Binder edits against a bacterial anti-sigma factor antagonist

The target is a bacterial anti-sigma factor antagonist.

Target sequence: MQIAITQHDTIFVLAITGSVDSLNADELTQRFAASTSQGNVHLVADFSLVNYTSSAGLRSLLGAVKSCRLAGGDLRMAAVQPQVKRVLEIAGFTSILKIFPDVRHAVESFTEAA

Starting minibinder sequence: SMFDDLTREQRKELLALAKALKEDVKEFLEDVIKMKARGEVSDADGEAEMRIARNFIRSLERRMAELERLIRS

Predicted starting complex, target first:
Amino acid sequence: MQIAITQHDTIFVLAITGSVDSLNADELTQRFAASTSQGNVHLVADFSLVNYTSSAGLRSLLGAVKSCRLAGGDLRMAAVQPQVKRVLEIAGFTSILKIFPDVRHAVESFTEAA
Amino acid sequence: SMFDDLTREQRKELLALAKALKEDVKEFLEDVIKMKARGEVSDADGEAEMRIARNFIRSLERRMAELERLIRS
């Protein structure tokens, strides 16, 4: 799993590549926490290159969502592949996260009404 | 049911996932209650996050019940 961070004004995009599992989900958690601790609380998780997520990956996303929202921001998702989106739907994450077709839409969503 | 096209093994994996997520959300809910009591979040923000967490727990419980039913059928 690899994580690349890019910045779009005050919005941070974490581009995740590969599979998210119990071996690497702590790294994902730490990267989310590093962003929020620096005051960057408007986050986009770009899942365009993520083909699998375990329960550990979902727990990392949940932790980041709670941290962002408690700090007045949000975590939003972009470009989730159909198989991974199915897992999110089954786990109920689509009722608590905003998911967009691509990074551009996710980033723009923060400027339109939070 | 959204689970109808899954194998029995996939349903068991999702049931285990839902149980683990429920425990994580319970911990988050306890954290929000504590932060609200300490004044570390506003009452309005704390109540909103508690409502979201409780609704998600309820949603996970519904999913768990349906998965258990399908696994036994």

All structures and effects described here are computed predictions, and none rests on a binding measurement.

The first candidate carries the binder edits F56→I and R63→Q, and predicted binding is reduced. In the starting design, both sit on the second helix: F56 lies against target L62, G92, F93 and I96, while R63 hydrogen-bonds to the backbone of target I90. The shorter replacements may fail to reach these partners, but the candidate cannot be placed reliably, and the starting design remains the incumbent.

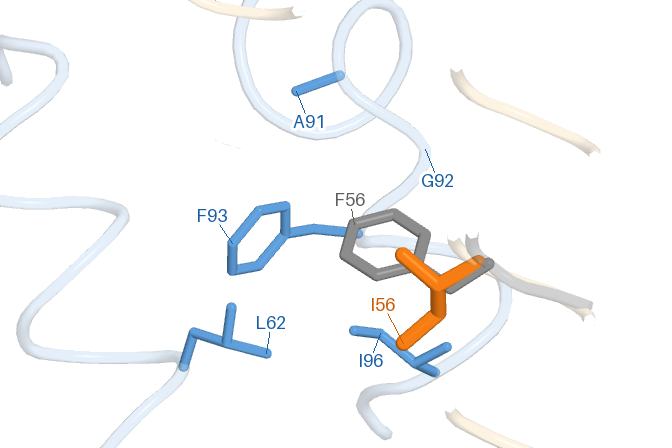
F56→I, laid onto the earlier design's pose near target L62, G92, F93 and I96, with the old side chain gray, the new one orange and target residues blue. These views use one predicted model apiece and draw its polar contacts as dashes; the text goes by what most predictions agree on, which may be fewer bonds.

Combining F3→M with L21→E is predicted to be severely damaging. Binder F3, in the N-terminal loop, touches target I90, and L21, on the first helix, rests against target L58, R59 and F93. Burying a carboxylate beside leucine and phenylalanine is a plausible cost, although the pose is uncertain and the edits are not separated.

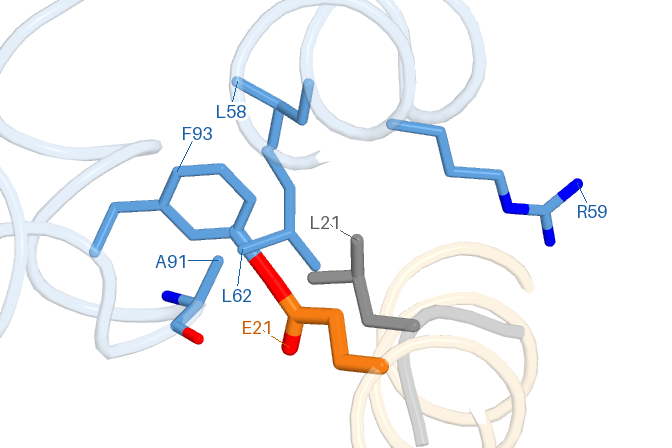
L21→E beside target L58, R59 and F93.

With M2→Y and F28→M, predicted binding is essentially unchanged. Binder position 2 exchanges a backbone hydrogen bond to target R86 for contact with I90. On the first helix, position 28 keeps target K66 but trades L70 for L62, and binder I52 gains contact with target I96. Gains and losses may cancel, and the incumbent is retained.

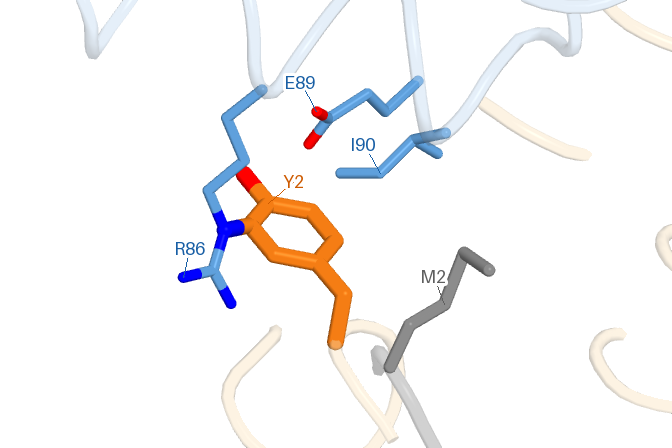
M2→Y beside target R86, E89 and I90.

The single edit R63→Y reduces predicted binding. The binder's arginine donates a hydrogen bond to the backbone of target I90, and a bulky, rigid tyrosine may be unable to reproduce that geometry. No dependable pose is available to confirm this.

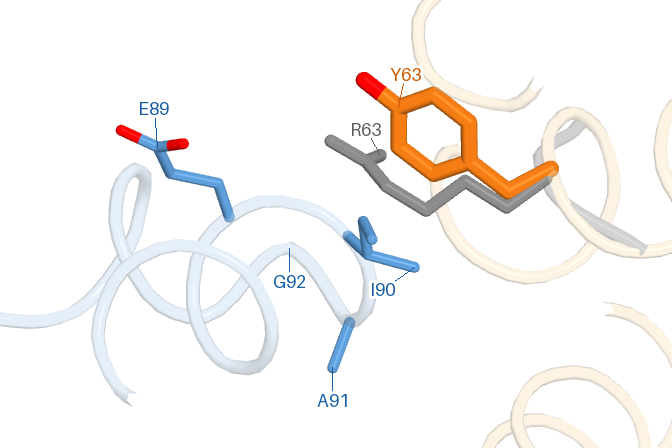
R63→Y, laid onto the earlier design's pose near target E89, I90, A91 and G92.

D24→N is predicted to be damaging. On the binder's first helix, D24 lies against target R59 and forms a salt bridge with it. Asparagine is similar in size but neutral, so loss of the charge pair is the likely cause, though the new complex is poorly defined.

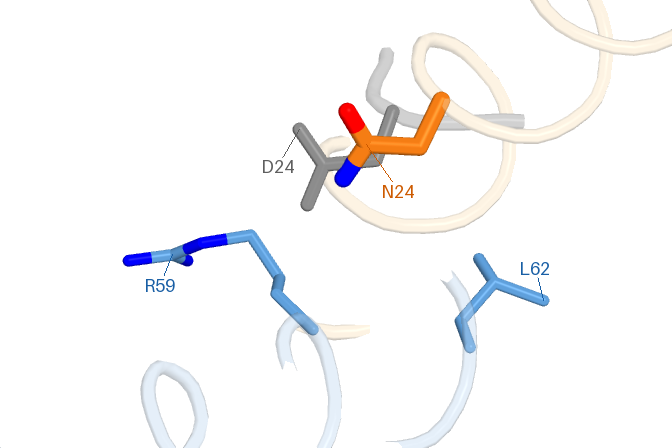
D24→N beside target R59 and L62.

For L21→Q, predicted binding is reduced. The edit brings a polar amide to where the binder's leucine meets target L58, R59 and F93. The resulting placement is unreliable, but the outcome suggests that this largely hydrophobic patch offers little to repay an amide for shedding water.

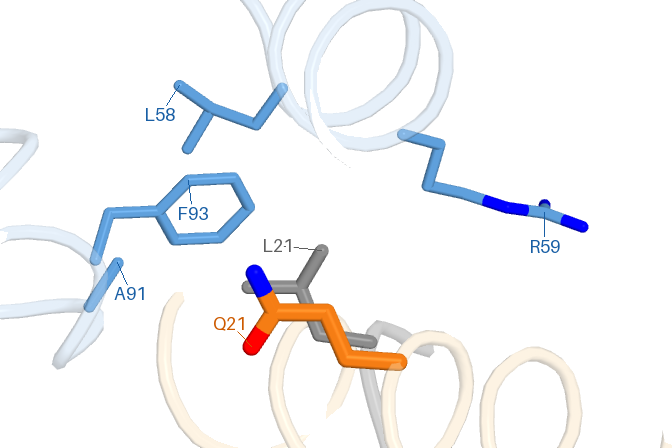
L21→Q beside target L58, R59, A91 and F93.

F56→H improves predicted binding. Histidine gives up the phenylalanine's contact with target L62, keeps G92, F93 and I96, and adds a hydrogen bond to the backbone of A91. Binder L21 and L60 also come to touch target A91, and I52 reaches target I96. A flat ring that can both cover hydrophobic surface and satisfy a backbone group appears to suit this site. The candidate becomes the incumbent.

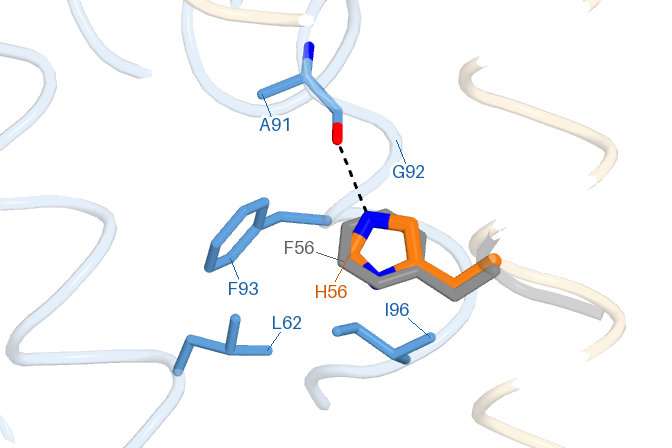
F56→H beside target L62, A91, G92, F93 and I96.

When L6→E accompanies R63→F, predicted binding is greatly reduced. In the incumbent, binder loop residue L6 only grazes target R86, whereas R63 contacts target I90 and hydrogen-bonds to the backbone at E89 and I90. A phenylalanine side chain cannot make such bonds. That may explain the loss, but the pose is unresolved and the glutamate could contribute.

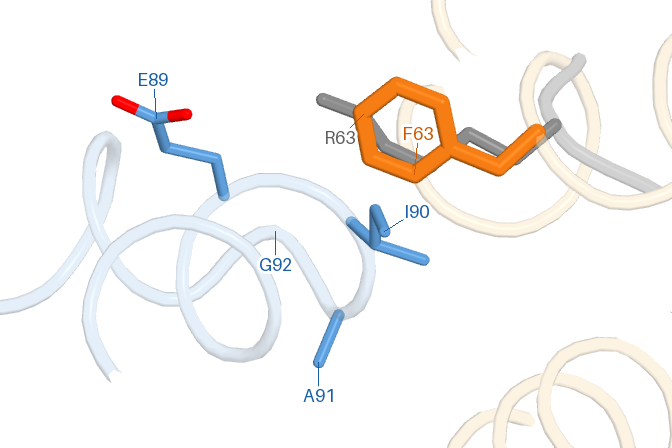
R63→F beside target E89, I90, A91 and G92.

The pair L17→F and F28→W is predicted to be highly damaging. Both edits enlarge residues on the binder's first helix, where L17 meets target S55 and L58 and F28 meets target K66 and L70. Crowding at either site could hold the helix off the target, although no trustworthy arrangement emerges to show it.

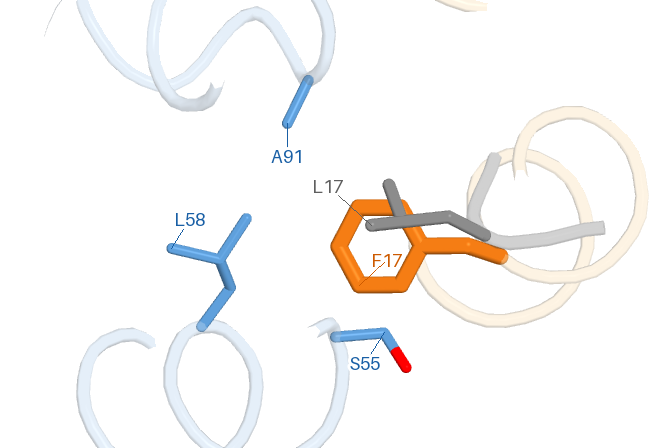
L17→F beside target S55, L58 and A91.

R63→H is predicted to be tolerated, with no clear gain or loss. The binder's histidine retains both the contact with target I90 and the hydrogen bond to its backbone, while the bond to E89 disappears. A compact donor thus seems sufficient, even without arginine's full charge. The incumbent keeps R63.

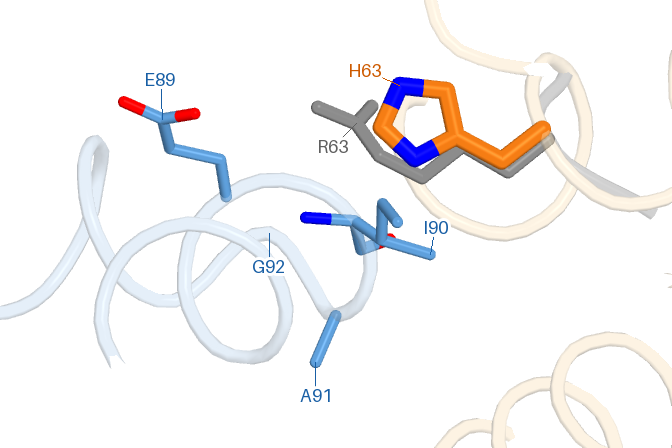
R63→H beside target E89, I90, A91 and G92.

Predicted binding is sharply reduced by D5→Q together with L21→W. The first edit removes the charge with which the binder's loop pairs with target R86. The second puts a large indole where leucine sits among target L58, A91 and F93. Either lost attraction or overfilling could be responsible, and the modelled complex is too uncertain to distinguish them.

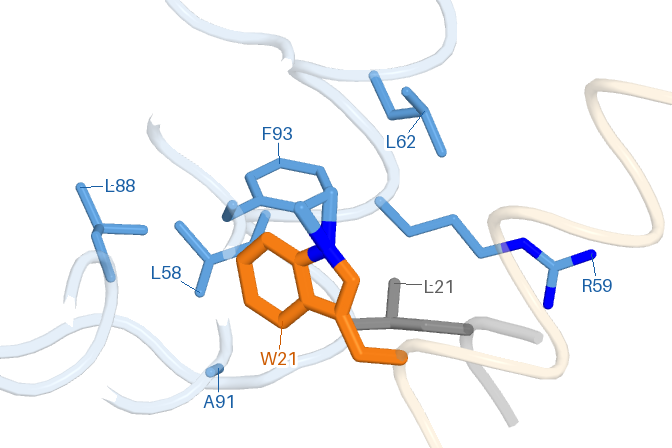
L21→W beside target L58, R59, A91 and F93.

With L14→V and I52→L, predicted binding is strongly reduced. Binder L14, on the first helix, touches target I90, and I52, on the second, touches target I96. Both edits preserve hydrophobicity, so reach or branching may matter, but without a credible pose the contacts do not account for so large an effect.

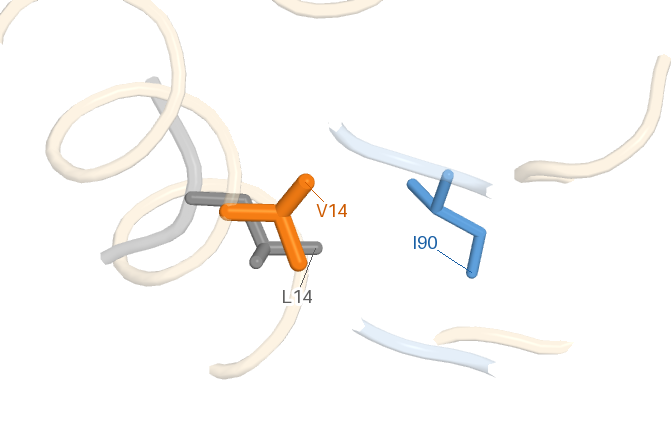
L14→V beside target I90.

M35→L combined with L60→M is predicted to be damaging. Position 35, on the binder's first helix, now scarcely reaches target L70. Position 60, on the second, exchanges its contact with target A91 for a glancing approach to A91 and G92. Binder F28 also loses target L70, and R63 loses its hydrogen bond to target I90, suggesting that the pair loosens the interface at both ends.

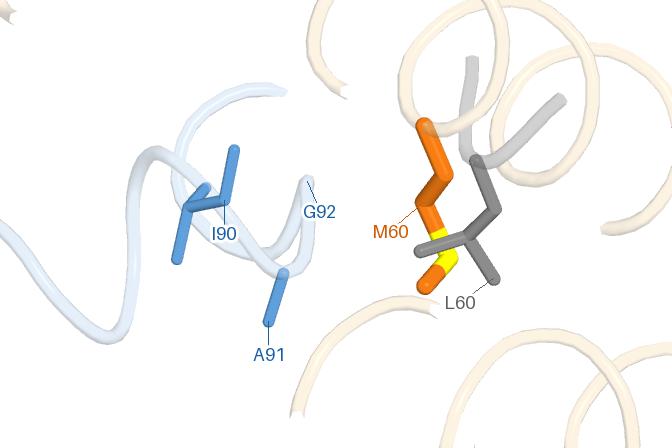
L60→M beside target I90, A91 and G92.

D24→E reduces predicted binding. The binder's glutamate keeps both the contact and the salt bridge with target R59, so the contacts do not explain the result. A longer side chain may cost more to immobilize. Taken with D24→N, this suggests that length matters here as well as charge.

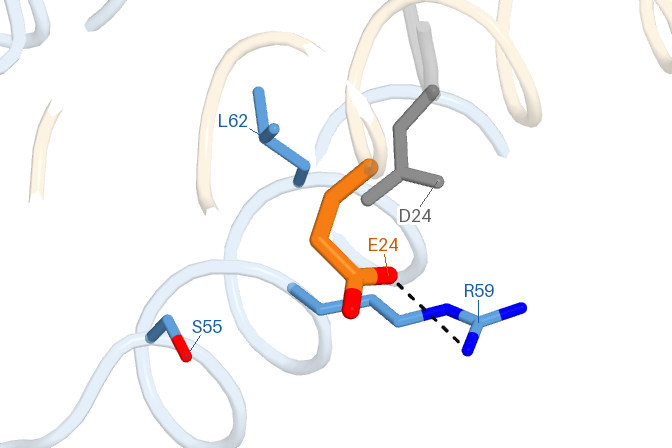
D24→E beside target S55, R59 and L62.

On its own, L17→F is predicted to be damaging. The space that the binder's leucine occupies against target S55 and L58 may be too tight for a ring, though the candidate's position is again doubtful. The loss is smaller than with F28→W included, which suggests that the tryptophan adds a penalty.

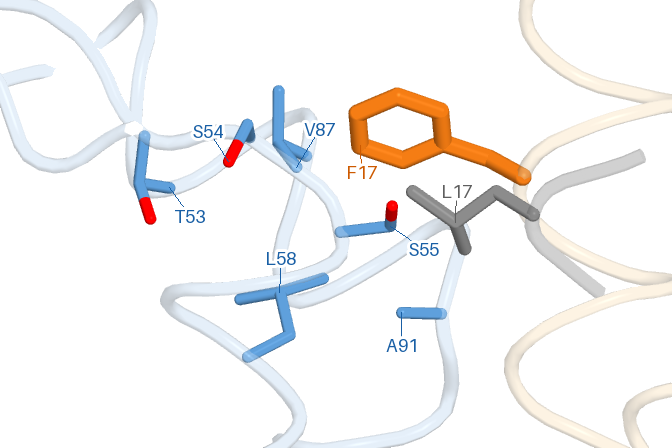
L17→F beside target S55, L58, V87 and A91.

For L21→V, predicted binding is greatly improved. Valine keeps the contact with target L58 but gives up A91 and F93. Elsewhere, binder E27 gains a salt bridge with target R59, binder F28 moves from target L70 to L62 and G63, and binder L17 leaves target S55. A smaller nonpolar residue may let the first helix settle more favorably, consistent with the poorer results of candidates bearing glutamate, glutamine or tryptophan here. This candidate is the new incumbent.

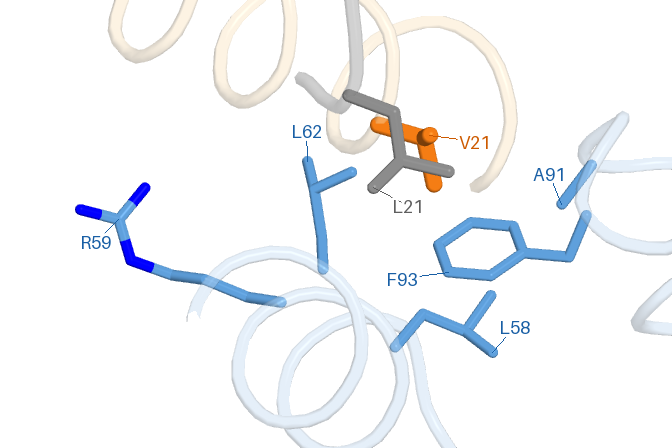
L21→V beside target L58, R59, A91 and F93.

I52→T together with R63→H is predicted to be advantageous. The binder's threonine still touches target I96, and its histidine keeps the contact and backbone hydrogen bond with target I90 while losing the bond to E89. The contacts offer no clear reason for the gain. R63→H was neutral earlier, but in a different background, so neither edit can be credited alone. Both pass into the incumbent.

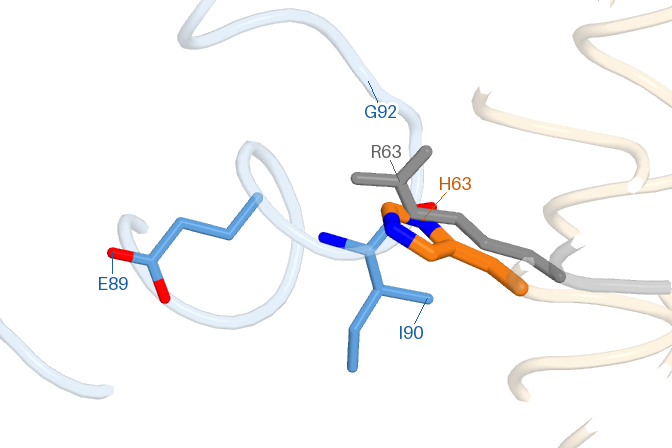
R63→H beside target E89, I90 and G92.

The reversion H56→F is predicted to be very damaging. Phenylalanine could in principle still cover target G92, F93 and I96, but its ring cannot hydrogen-bond to the backbone of A91. Although no reliable pose is obtained, the result agrees with the earlier gain from histidine and supports a role for that bond. The incumbent stands.

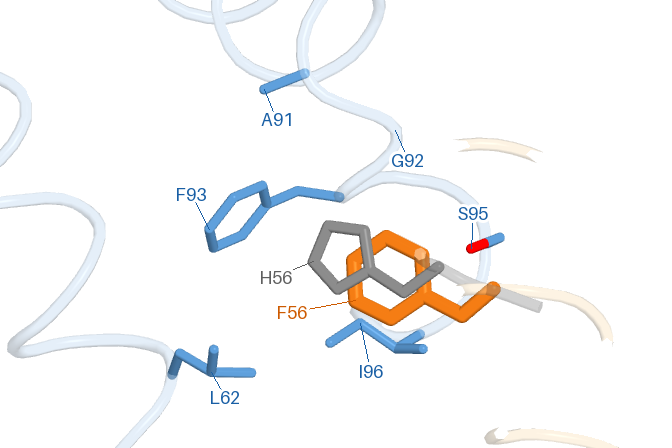
H56→F beside target A91, G92, F93 and I96.

The best design overall carries L21→V, I52→T, F56→H and R63→H. Its predicted binding is greatly improved over the start, and its interface is modelled with confidence.

Final minibinder sequence: SMFDDLTREQRKELLALAKAVKEDVKEFLEDVIKMKARGEVSDADGEAEMRTARNHIRSLERHMAELERLIRS

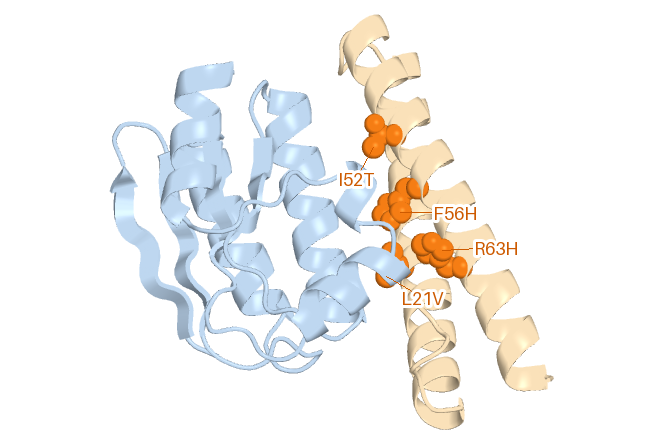
The final complex, with the target pale blue, the binder pale orange and side chains that differ from the start as orange spheres.

The predictions favor a binder that covers the target's hydrophobic surface with modestly sized side chains. In the final model, binder L17, V21 and V25 together cover target S55, L58, L62, V87 and F93. Valine is the preferred residue among those tried at 21, and leucine is preferred to phenylalanine at 17. Binder M2, F3 and L14 gather around target I90, L60 meets A91, T52 meets I96, and M35, V41 and E49 lie against L70, although none of these positions is tested alone.

The favored polar interactions are specific. The target backbone at I90 and A91 suits hydrogen-bond donors, with histidine at binder position 56 and histidine or arginine at 63. Target R59 is paired with binder D24 and E27, and position 24 fares best with the short, charged aspartate. The predictions argue against polar or bulky residues at 21, larger rings at 17 and 28, phenylalanine at 56, tyrosine and possibly phenylalanine at 63, and neutralizing or lengthening D24.